Target, a glyoxalase from Gammaproteobacteria: MREQAENFVMHLLVEDVDAWHRHLSESGLTERFAVRMGDLVDQPWGMREFVLFDPSGVLWHIAQNI

Starting nanobody binder, numbered sequentially along the chain: QVQLVESGGGSVQAGGSLRLSCAASGTTSGIYMVGWFRQAPGKEREGVAALNIRSGFTYYADSVKGRFTVSLDNAKNTVYLQMNSLKPEDTALYYCAAYRLRDGDRGPGLTIDYWGQGTQVTVSA

Predicted structure:
Amino acid sequence: MREQAENFVMHLLVEDVDAWHRHLSESGLTERFAVRMGDLVDQPWGMREFVLFDPSGVLWHIAQNI
Amino acid sequence: QVQLVESGGGSVQAGGSLRLSCAASGTTSGIYMVGWFRQAPGKEREGVAALNIRSGFTYYADSVKGRFTVSLDNAKNTVYLQMNSLKPEDTALYYCAAYRLRDGDRGPGLTIDYWGQGTQVTVSA
């Protein structure tokens, strides 16, 4: 797994990931800017998260401990 | 395209330590995350730990925090699970899994594309 740092990955821990996902979905951000946003998922390691690419191509994990 | 081979399982007494290895071969450059899972007889498979290959960020289930450590040896394409202070309830078949990052009609997301065959860990009282 010889990864080069070709994509910058950011991790943001939040108190209410559902509210964050709803707000961003309702904002029209994906239609107005080059943002690609994924679905909320409960990951097997105890996190509820979604991921998105921002306009610069940075990949964000926006997550809440559950 | 990717093969994952776990090793390092065995039998130990409670309080002991083991280090599991997940060696990856094939087209490994696209692997985004590696997760460790376990399944005890009669129980559902559960996530134990994970490592984001690109960011180095690590995740642990509450039941193993402070006892288990996941790490990467990039030169060997191998992810390790160091298991300390083992308890009988850690007895399980341990698997590693490789995640890819996919960006499709529903946006970006993680998928588990590859599983190893498992290595047994048995902890006696």

All structures and outcomes here are computed predictions, not laboratory measurements.

## Mutant 1: position 101

With tyrosine in place of Leu101 in the binder's CDR3, predicted binding falls below that of the starting design. Leu101 rests against target Leu59, whereas the mutant cannot be placed reliably on the target. A larger, more polar ring may fit this hydrophobic contact poorly.

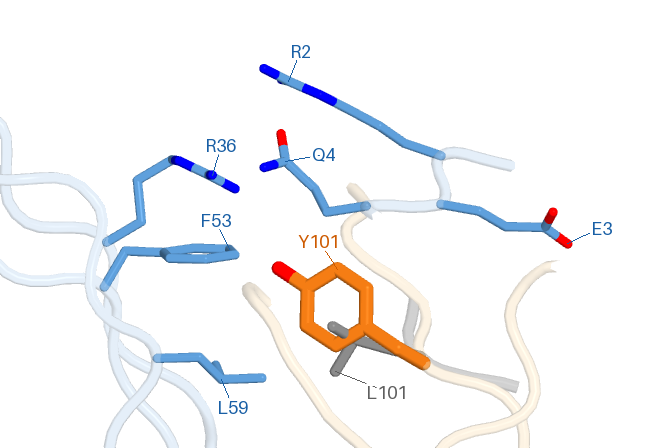
Tyrosine in place of Leu101 near target Arg36, Phe53 and Leu59, with the old side chain gray, the new one orange and target residues blue. Each close-up shows one of several predicted models, with close polar atoms joined by dashes; only those that persist from model to model count as bonds in the text.

## Mutant 2: positions 52, 99 and 103

The computed verdict on histidine in place of Asn52, proline in place of Tyr99 and serine in place of Asp103 is greatly reduced binding. Originally, Asn52 grazes target Val9, His11 and His61, Tyr99 lies against target Trp45, and Asp103 forms a salt bridge with target Arg36. No dependable complex emerges. Losing the aromatic contact or the charge pair could matter, but the effects cannot be separated.

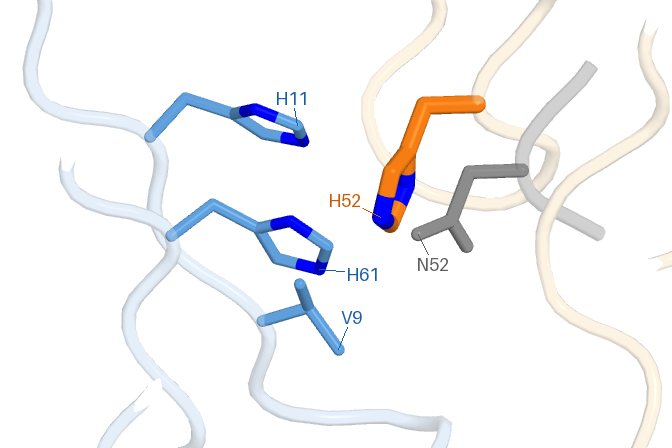
Histidine in place of Asn52, with target Val9, His11 and His61.

## Mutant 3: positions 54, 106 and 108

Modelling suggests that glycine in place of Arg54, leucine in place of Arg106 and valine in place of Pro108 together loosen binding. In the starting design, Arg54 meets target Asn7 and Val9, Arg106 pairs with target Asp39, and Pro108 nestles among target Arg36, Met37, Gly38, Val51 and Phe53. The mutant's placement is uncertain, perhaps because it gives up both a salt bridge and proline's rigidity.

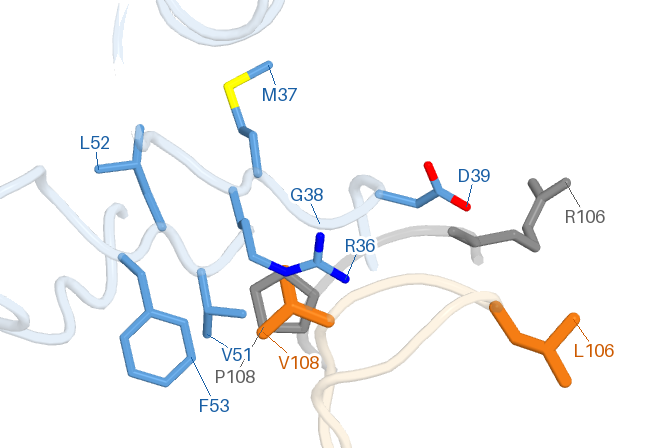
Valine in place of Pro108 and leucine in place of Arg106, with target Arg36, Asp39, Val51 and Phe53.

## Mutant 4: position 32

Predicted binding with phenylalanine in place of Tyr32 is reduced. This CDR1 ring still contacts target Leu59 and His61 and now reaches Val9, but the hydrogen bond to His61 disappears with the hydroxyl. That bond seems worth more than the added nonpolar contact.

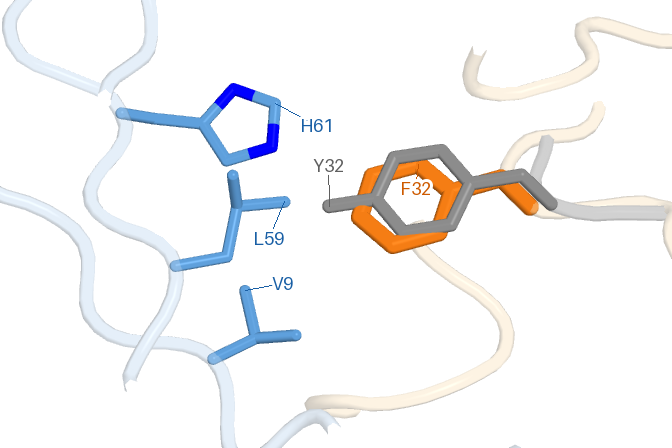
Phenylalanine in place of Tyr32, with target Val9, Leu59 and His61.

## Mutant 5: positions 54, 101 and 113

Combining glycine in place of Arg54, tyrosine in place of Leu101 and alanine in place of Asp113 appears to impair modelled binding severely. Arg54 and Leu101 touch the target beforehand, while Asp113 has no lasting contact with it. The new contacts are unresolved, but the loss exceeds that with Tyr101 alone, suggesting that one or both other replacements add harm.

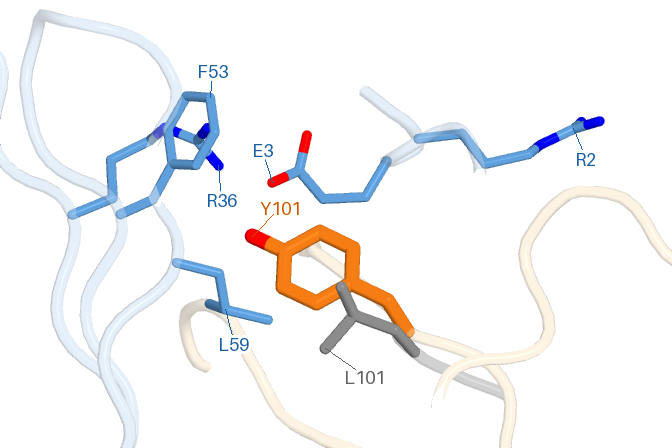
Tyrosine in place of Leu101, with target Arg2, Glu3, Arg36, Phe53 and Leu59.

## Mutant 6: position 57

With glycine in place of Phe57, the binder is expected to bind less tightly. The CDR2 phenyl ring leans on target His11, and without it no clear binding arrangement emerges. Glycine removes that surface and may also make the loop more flexible. The starting sequence remains the best design so far.

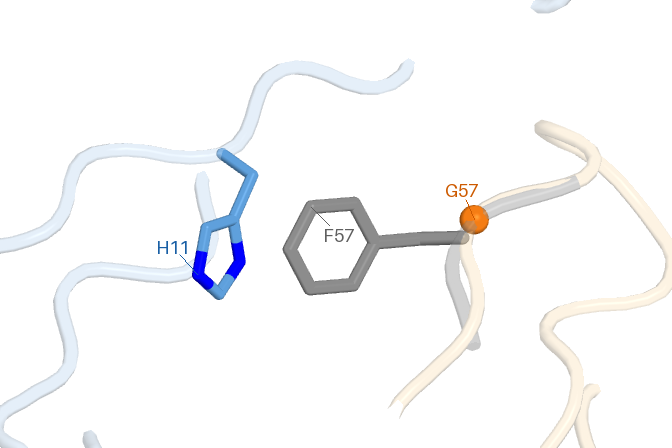
Glycine in place of Phe57, beside target His11.

## Mutant 7: positions 31, 57 and 110

The mutant with leucine in place of Ile31, histidine in place of Phe57 and methionine in place of Leu110 outperforms the best design so far in predicted binding. Position 31 loses steady contact with target Met1, while His57 keeps a ring against target His11. Where Leu110 only skims target Gln43, Glu49 and His61, Met110 settles against target Trp45 and His61. Methionine's longer, flexible chain is a plausible source of the gain, though it is not tested alone. All three replacements are carried forward.

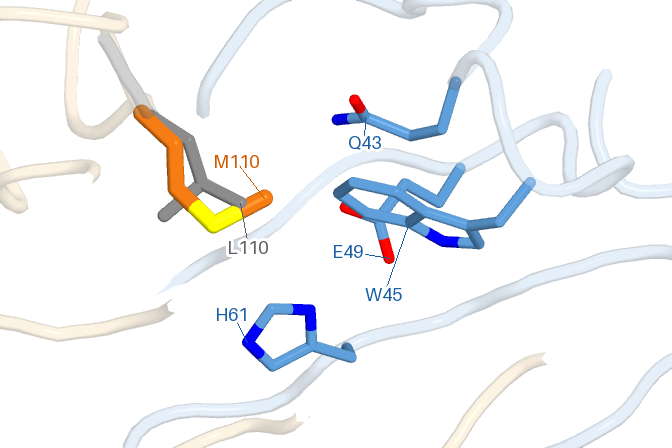
Methionine in place of Leu110, with target Gln43, Trp45, Glu49 and His61.

## Mutant 8: positions 101, 108 and 110

For tyrosine in place of Leu101, valine in place of Pro108 and leucine in place of Met110, the predicted verdict is much weaker binding. These CDR3 positions previously cover target Leu59, the patch around Val51, and Trp45 and His61, respectively. The mutant has no trustworthy placement, possibly because several fitted hydrophobic contacts change shape at once.

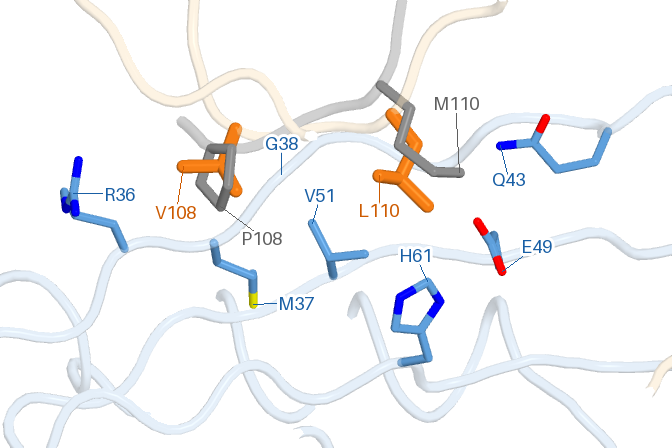
Valine in place of Pro108 and leucine in place of Met110, with target Arg36, Met37, Val51 and His61.

## Mutant 9: positions 50, 106 and 110

Modelling indicates that tryptophan in place of Ala50, tyrosine in place of Arg106 and asparagine in place of Met110 loosen binding sharply. Ala50 and Met110 both adjoin target Trp45, and Arg106 pairs with target Asp39. The new geometry is uncertain, but crowding by tryptophan, a lost charge pair and a polar amide at a packing site could each contribute.

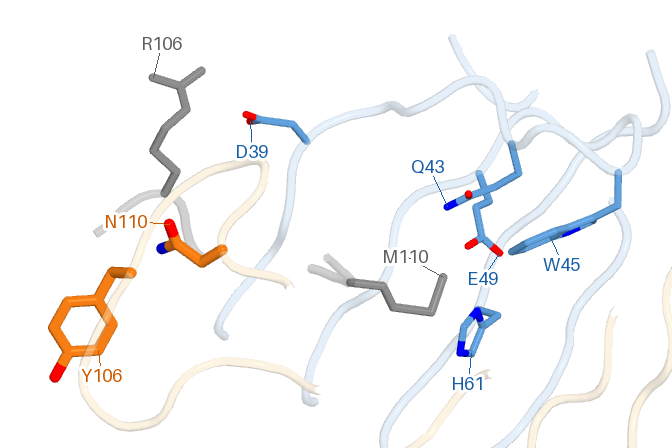
Tyrosine in place of Arg106 and asparagine in place of Met110, laid onto the earlier design's pose near target Asp39, Trp45 and His61.

## Mutant 10: positions 57, 59 and 108

Computed binding with glutamine in place of His57, leucine in place of Tyr59 and arginine in place of Pro108 is greatly reduced. In the best design so far, His57 touches target His11, and Tyr59 hydrogen-bonds to it while contacting target Trp45 and Met47. No convincing complex forms in the prediction. Both rings are gone, and arginine may be too long for the patch that Pro108 occupies.

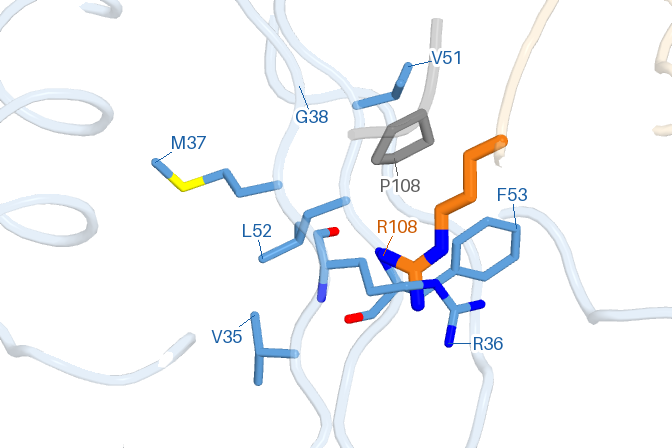
Arginine in place of Pro108, laid onto the earlier design's pose near target Arg36, Met37, Val51 and Phe53.

## Mutant 11: position 55

Threonine in place of Ser55 appears to impair predicted binding severely. Contact with target Val9 persists at this position, but the hydrogen bond to target His11 is lost, and binder Arg54 comes away from Val9. Threonine still has a hydroxyl, so its extra methyl group may turn that hydroxyl aside or shift CDR2.

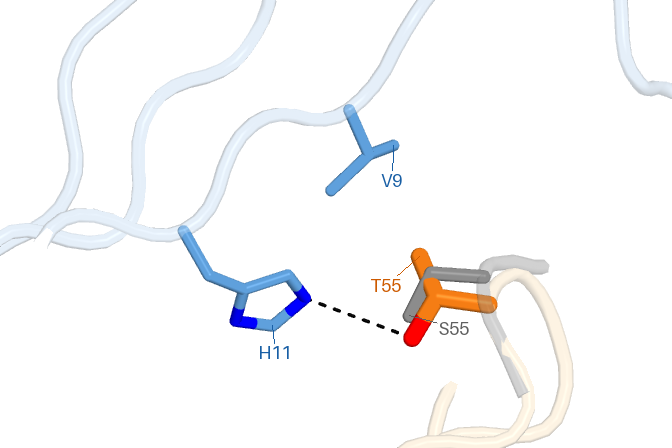
Threonine in place of Ser55, with target Val9 and His11.

## Mutant 12: positions 99, 106 and 108

With asparagine in place of Tyr99, histidine in place of Arg106 and isoleucine in place of Pro108, the binder is expected to bind far less tightly. The old residues engage target Trp45, Asp39 and the Val51 patch, respectively, and the new contacts cannot be assigned. Asparagine's smaller surface, histidine's usual lack of charge and isoleucine's bulk are all possible causes.

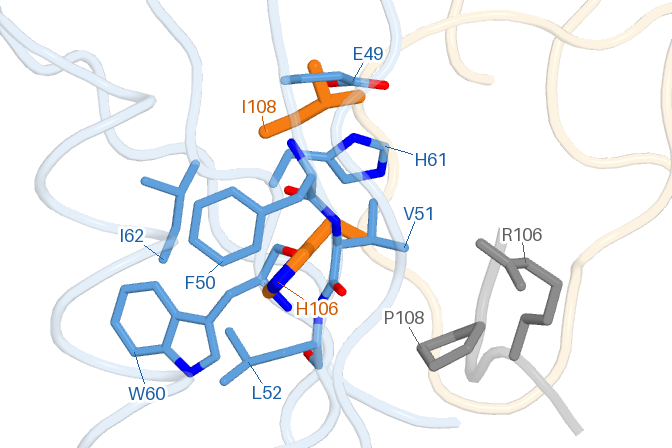
Isoleucine in place of Pro108 and histidine in place of Arg106, laid onto the earlier design's pose near target Glu49, Val51 and His61.

## Mutant 13: position 33

With leucine in place of Met33, predicted binding surpasses that of the best design so far. Both side chains sit against target Trp45, so the contacts alone do not explain the gain. The less flexible leucine may fit the indole ring at a lower cost in lost motion. This replacement is carried forward.

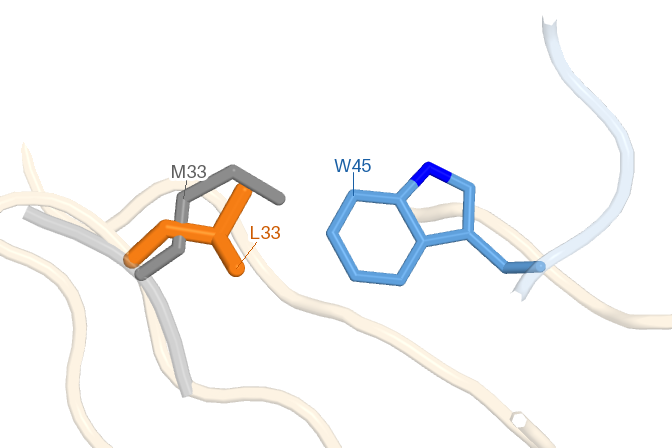
Leucine in place of Met33, beside target Trp45.

## Mutant 14: position 52

The computed verdict on glutamine in place of Asn52 is greatly reduced binding. Asparagine only brushes target Val9, His11 and His61, whereas glutamine hydrogen-bonds to both histidines. However, binder Ile53 loses contact with target Met1 and Arg2, and binder Arg54 with target Val9. The longer side chain may make its bonds by displacing the rest of CDR2.

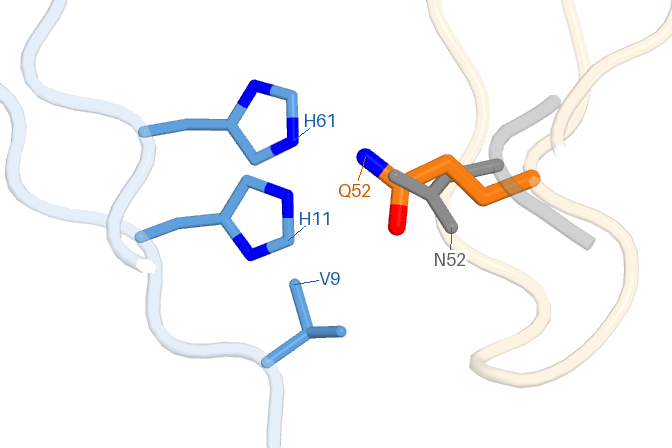
Glutamine in place of Asn52, with target Val9, His11 and His61.

## Mutant 15: position 31

Modelling suggests that histidine in place of Leu31 greatly loosens binding. Although Leu31 has no stable contact when first introduced, it lies against target Met1 in the best design so far. The mutant's orientation is unresolved, and a polar imidazole is plausibly a poorer partner for that methionine.

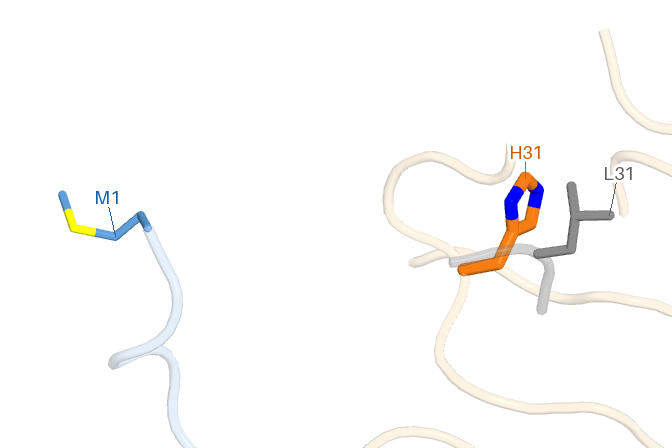
Histidine in place of Leu31, beside target Met1.

## Mutant 16: positions 54, 108 and 110

Predicted binding with glycine in place of Arg54, valine in place of Pro108 and isoleucine in place of Met110 drops steeply. By now, Arg54 has a salt bridge to target Glu6, a backbone hydrogen bond with target Arg2 and contact with target Val9. The mutant cannot be positioned with confidence. Glycine forfeits the charge pair, and the branched replacements may fit poorly at the target's Val51 patch and beside its Trp45 and His61.

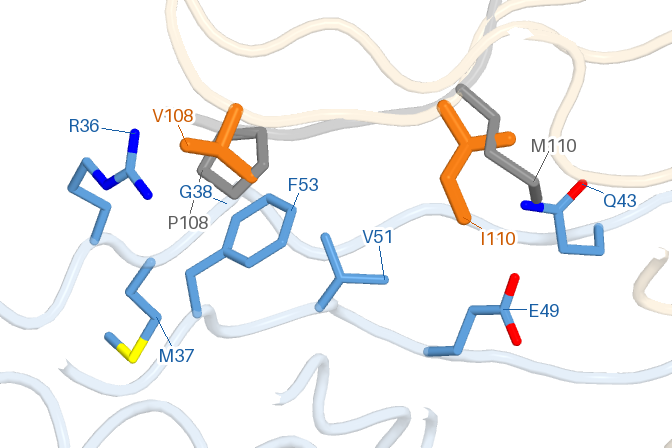
Valine in place of Pro108 and isoleucine in place of Met110, with target Arg36, Glu49, Val51 and Phe53.

## Mutant 17: position 52

Arginine in place of Asn52 appears to impair computed binding severely. Asparagine's light contact with target Val9, His11 and His61 gives way to an ill-defined complex. Taken with the glutamine result, this suggests little room for a longer side chain.

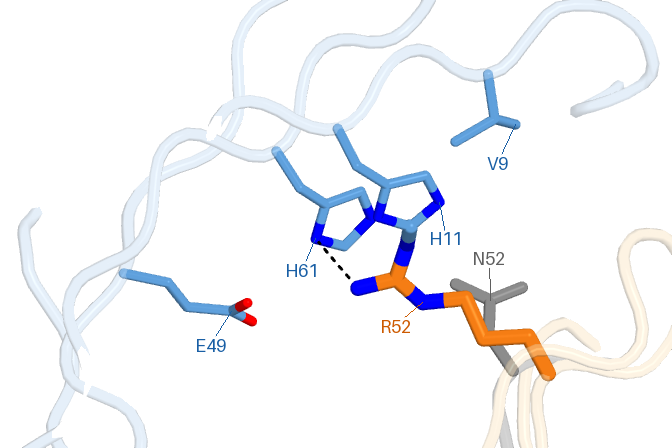
Arginine in place of Asn52, with target Val9, His11, Glu49 and His61.

## The best design and what the target favors

Mutant 13 is the best overall, with predicted binding far better than at the start. It carries leucine in place of Ile31, leucine in place of Met33, histidine in place of Phe57 and methionine in place of Leu110.

Final sequence: QVQLVESGGGSVQAGGSLRLSCAASGTTSGLYLVGWFRQAPGKEREGVAALNIRSGHTYYADSVKGRFTVSLDNAKNTVYLQMNSLKPEDTALYYCAAYRLRDGDRGPGMTIDYWGQGTQVTVSA

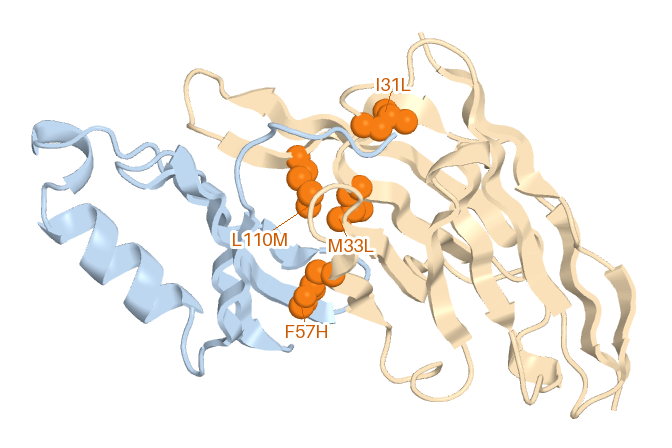
The whole final complex, with the target pale blue, the binder pale orange and side chains that differ from the start as orange spheres.

The predictions favor hydrophobic cover around target Trp45, supplied by binder Leu33, Ala50, Tyr59, Tyr99 and Met110. Of these, only Leu33 is shown to help by a single replacement. They also favor aliphatic side chains at binder positions 31 and 101, against target Met1 and Leu59, over the polar rings tried there.

Around target His11 and His61, the preference is for precisely placed polar groups and rings on the binder: tyrosine at 32, serine at 55, a ring at 57 and a short asparagine at 52. The best design also keeps Pro108 against target Val51 and Phe53, and salt bridges from binder Arg54, Asp103 and Arg106 to target Glu6, Arg36 and Asp39, respectively. These binder residues are only replaced in combinations, so their individual importance is inferred.

The predictions argue against removing the binder's Tyr32 hydroxyl or its ring at 57, and against adding bulk at 52 or 55. At those two positions even one extra carbon costs neighboring CDR2 contacts, a loss that new hydrogen bonds at 52 do not appear to repay.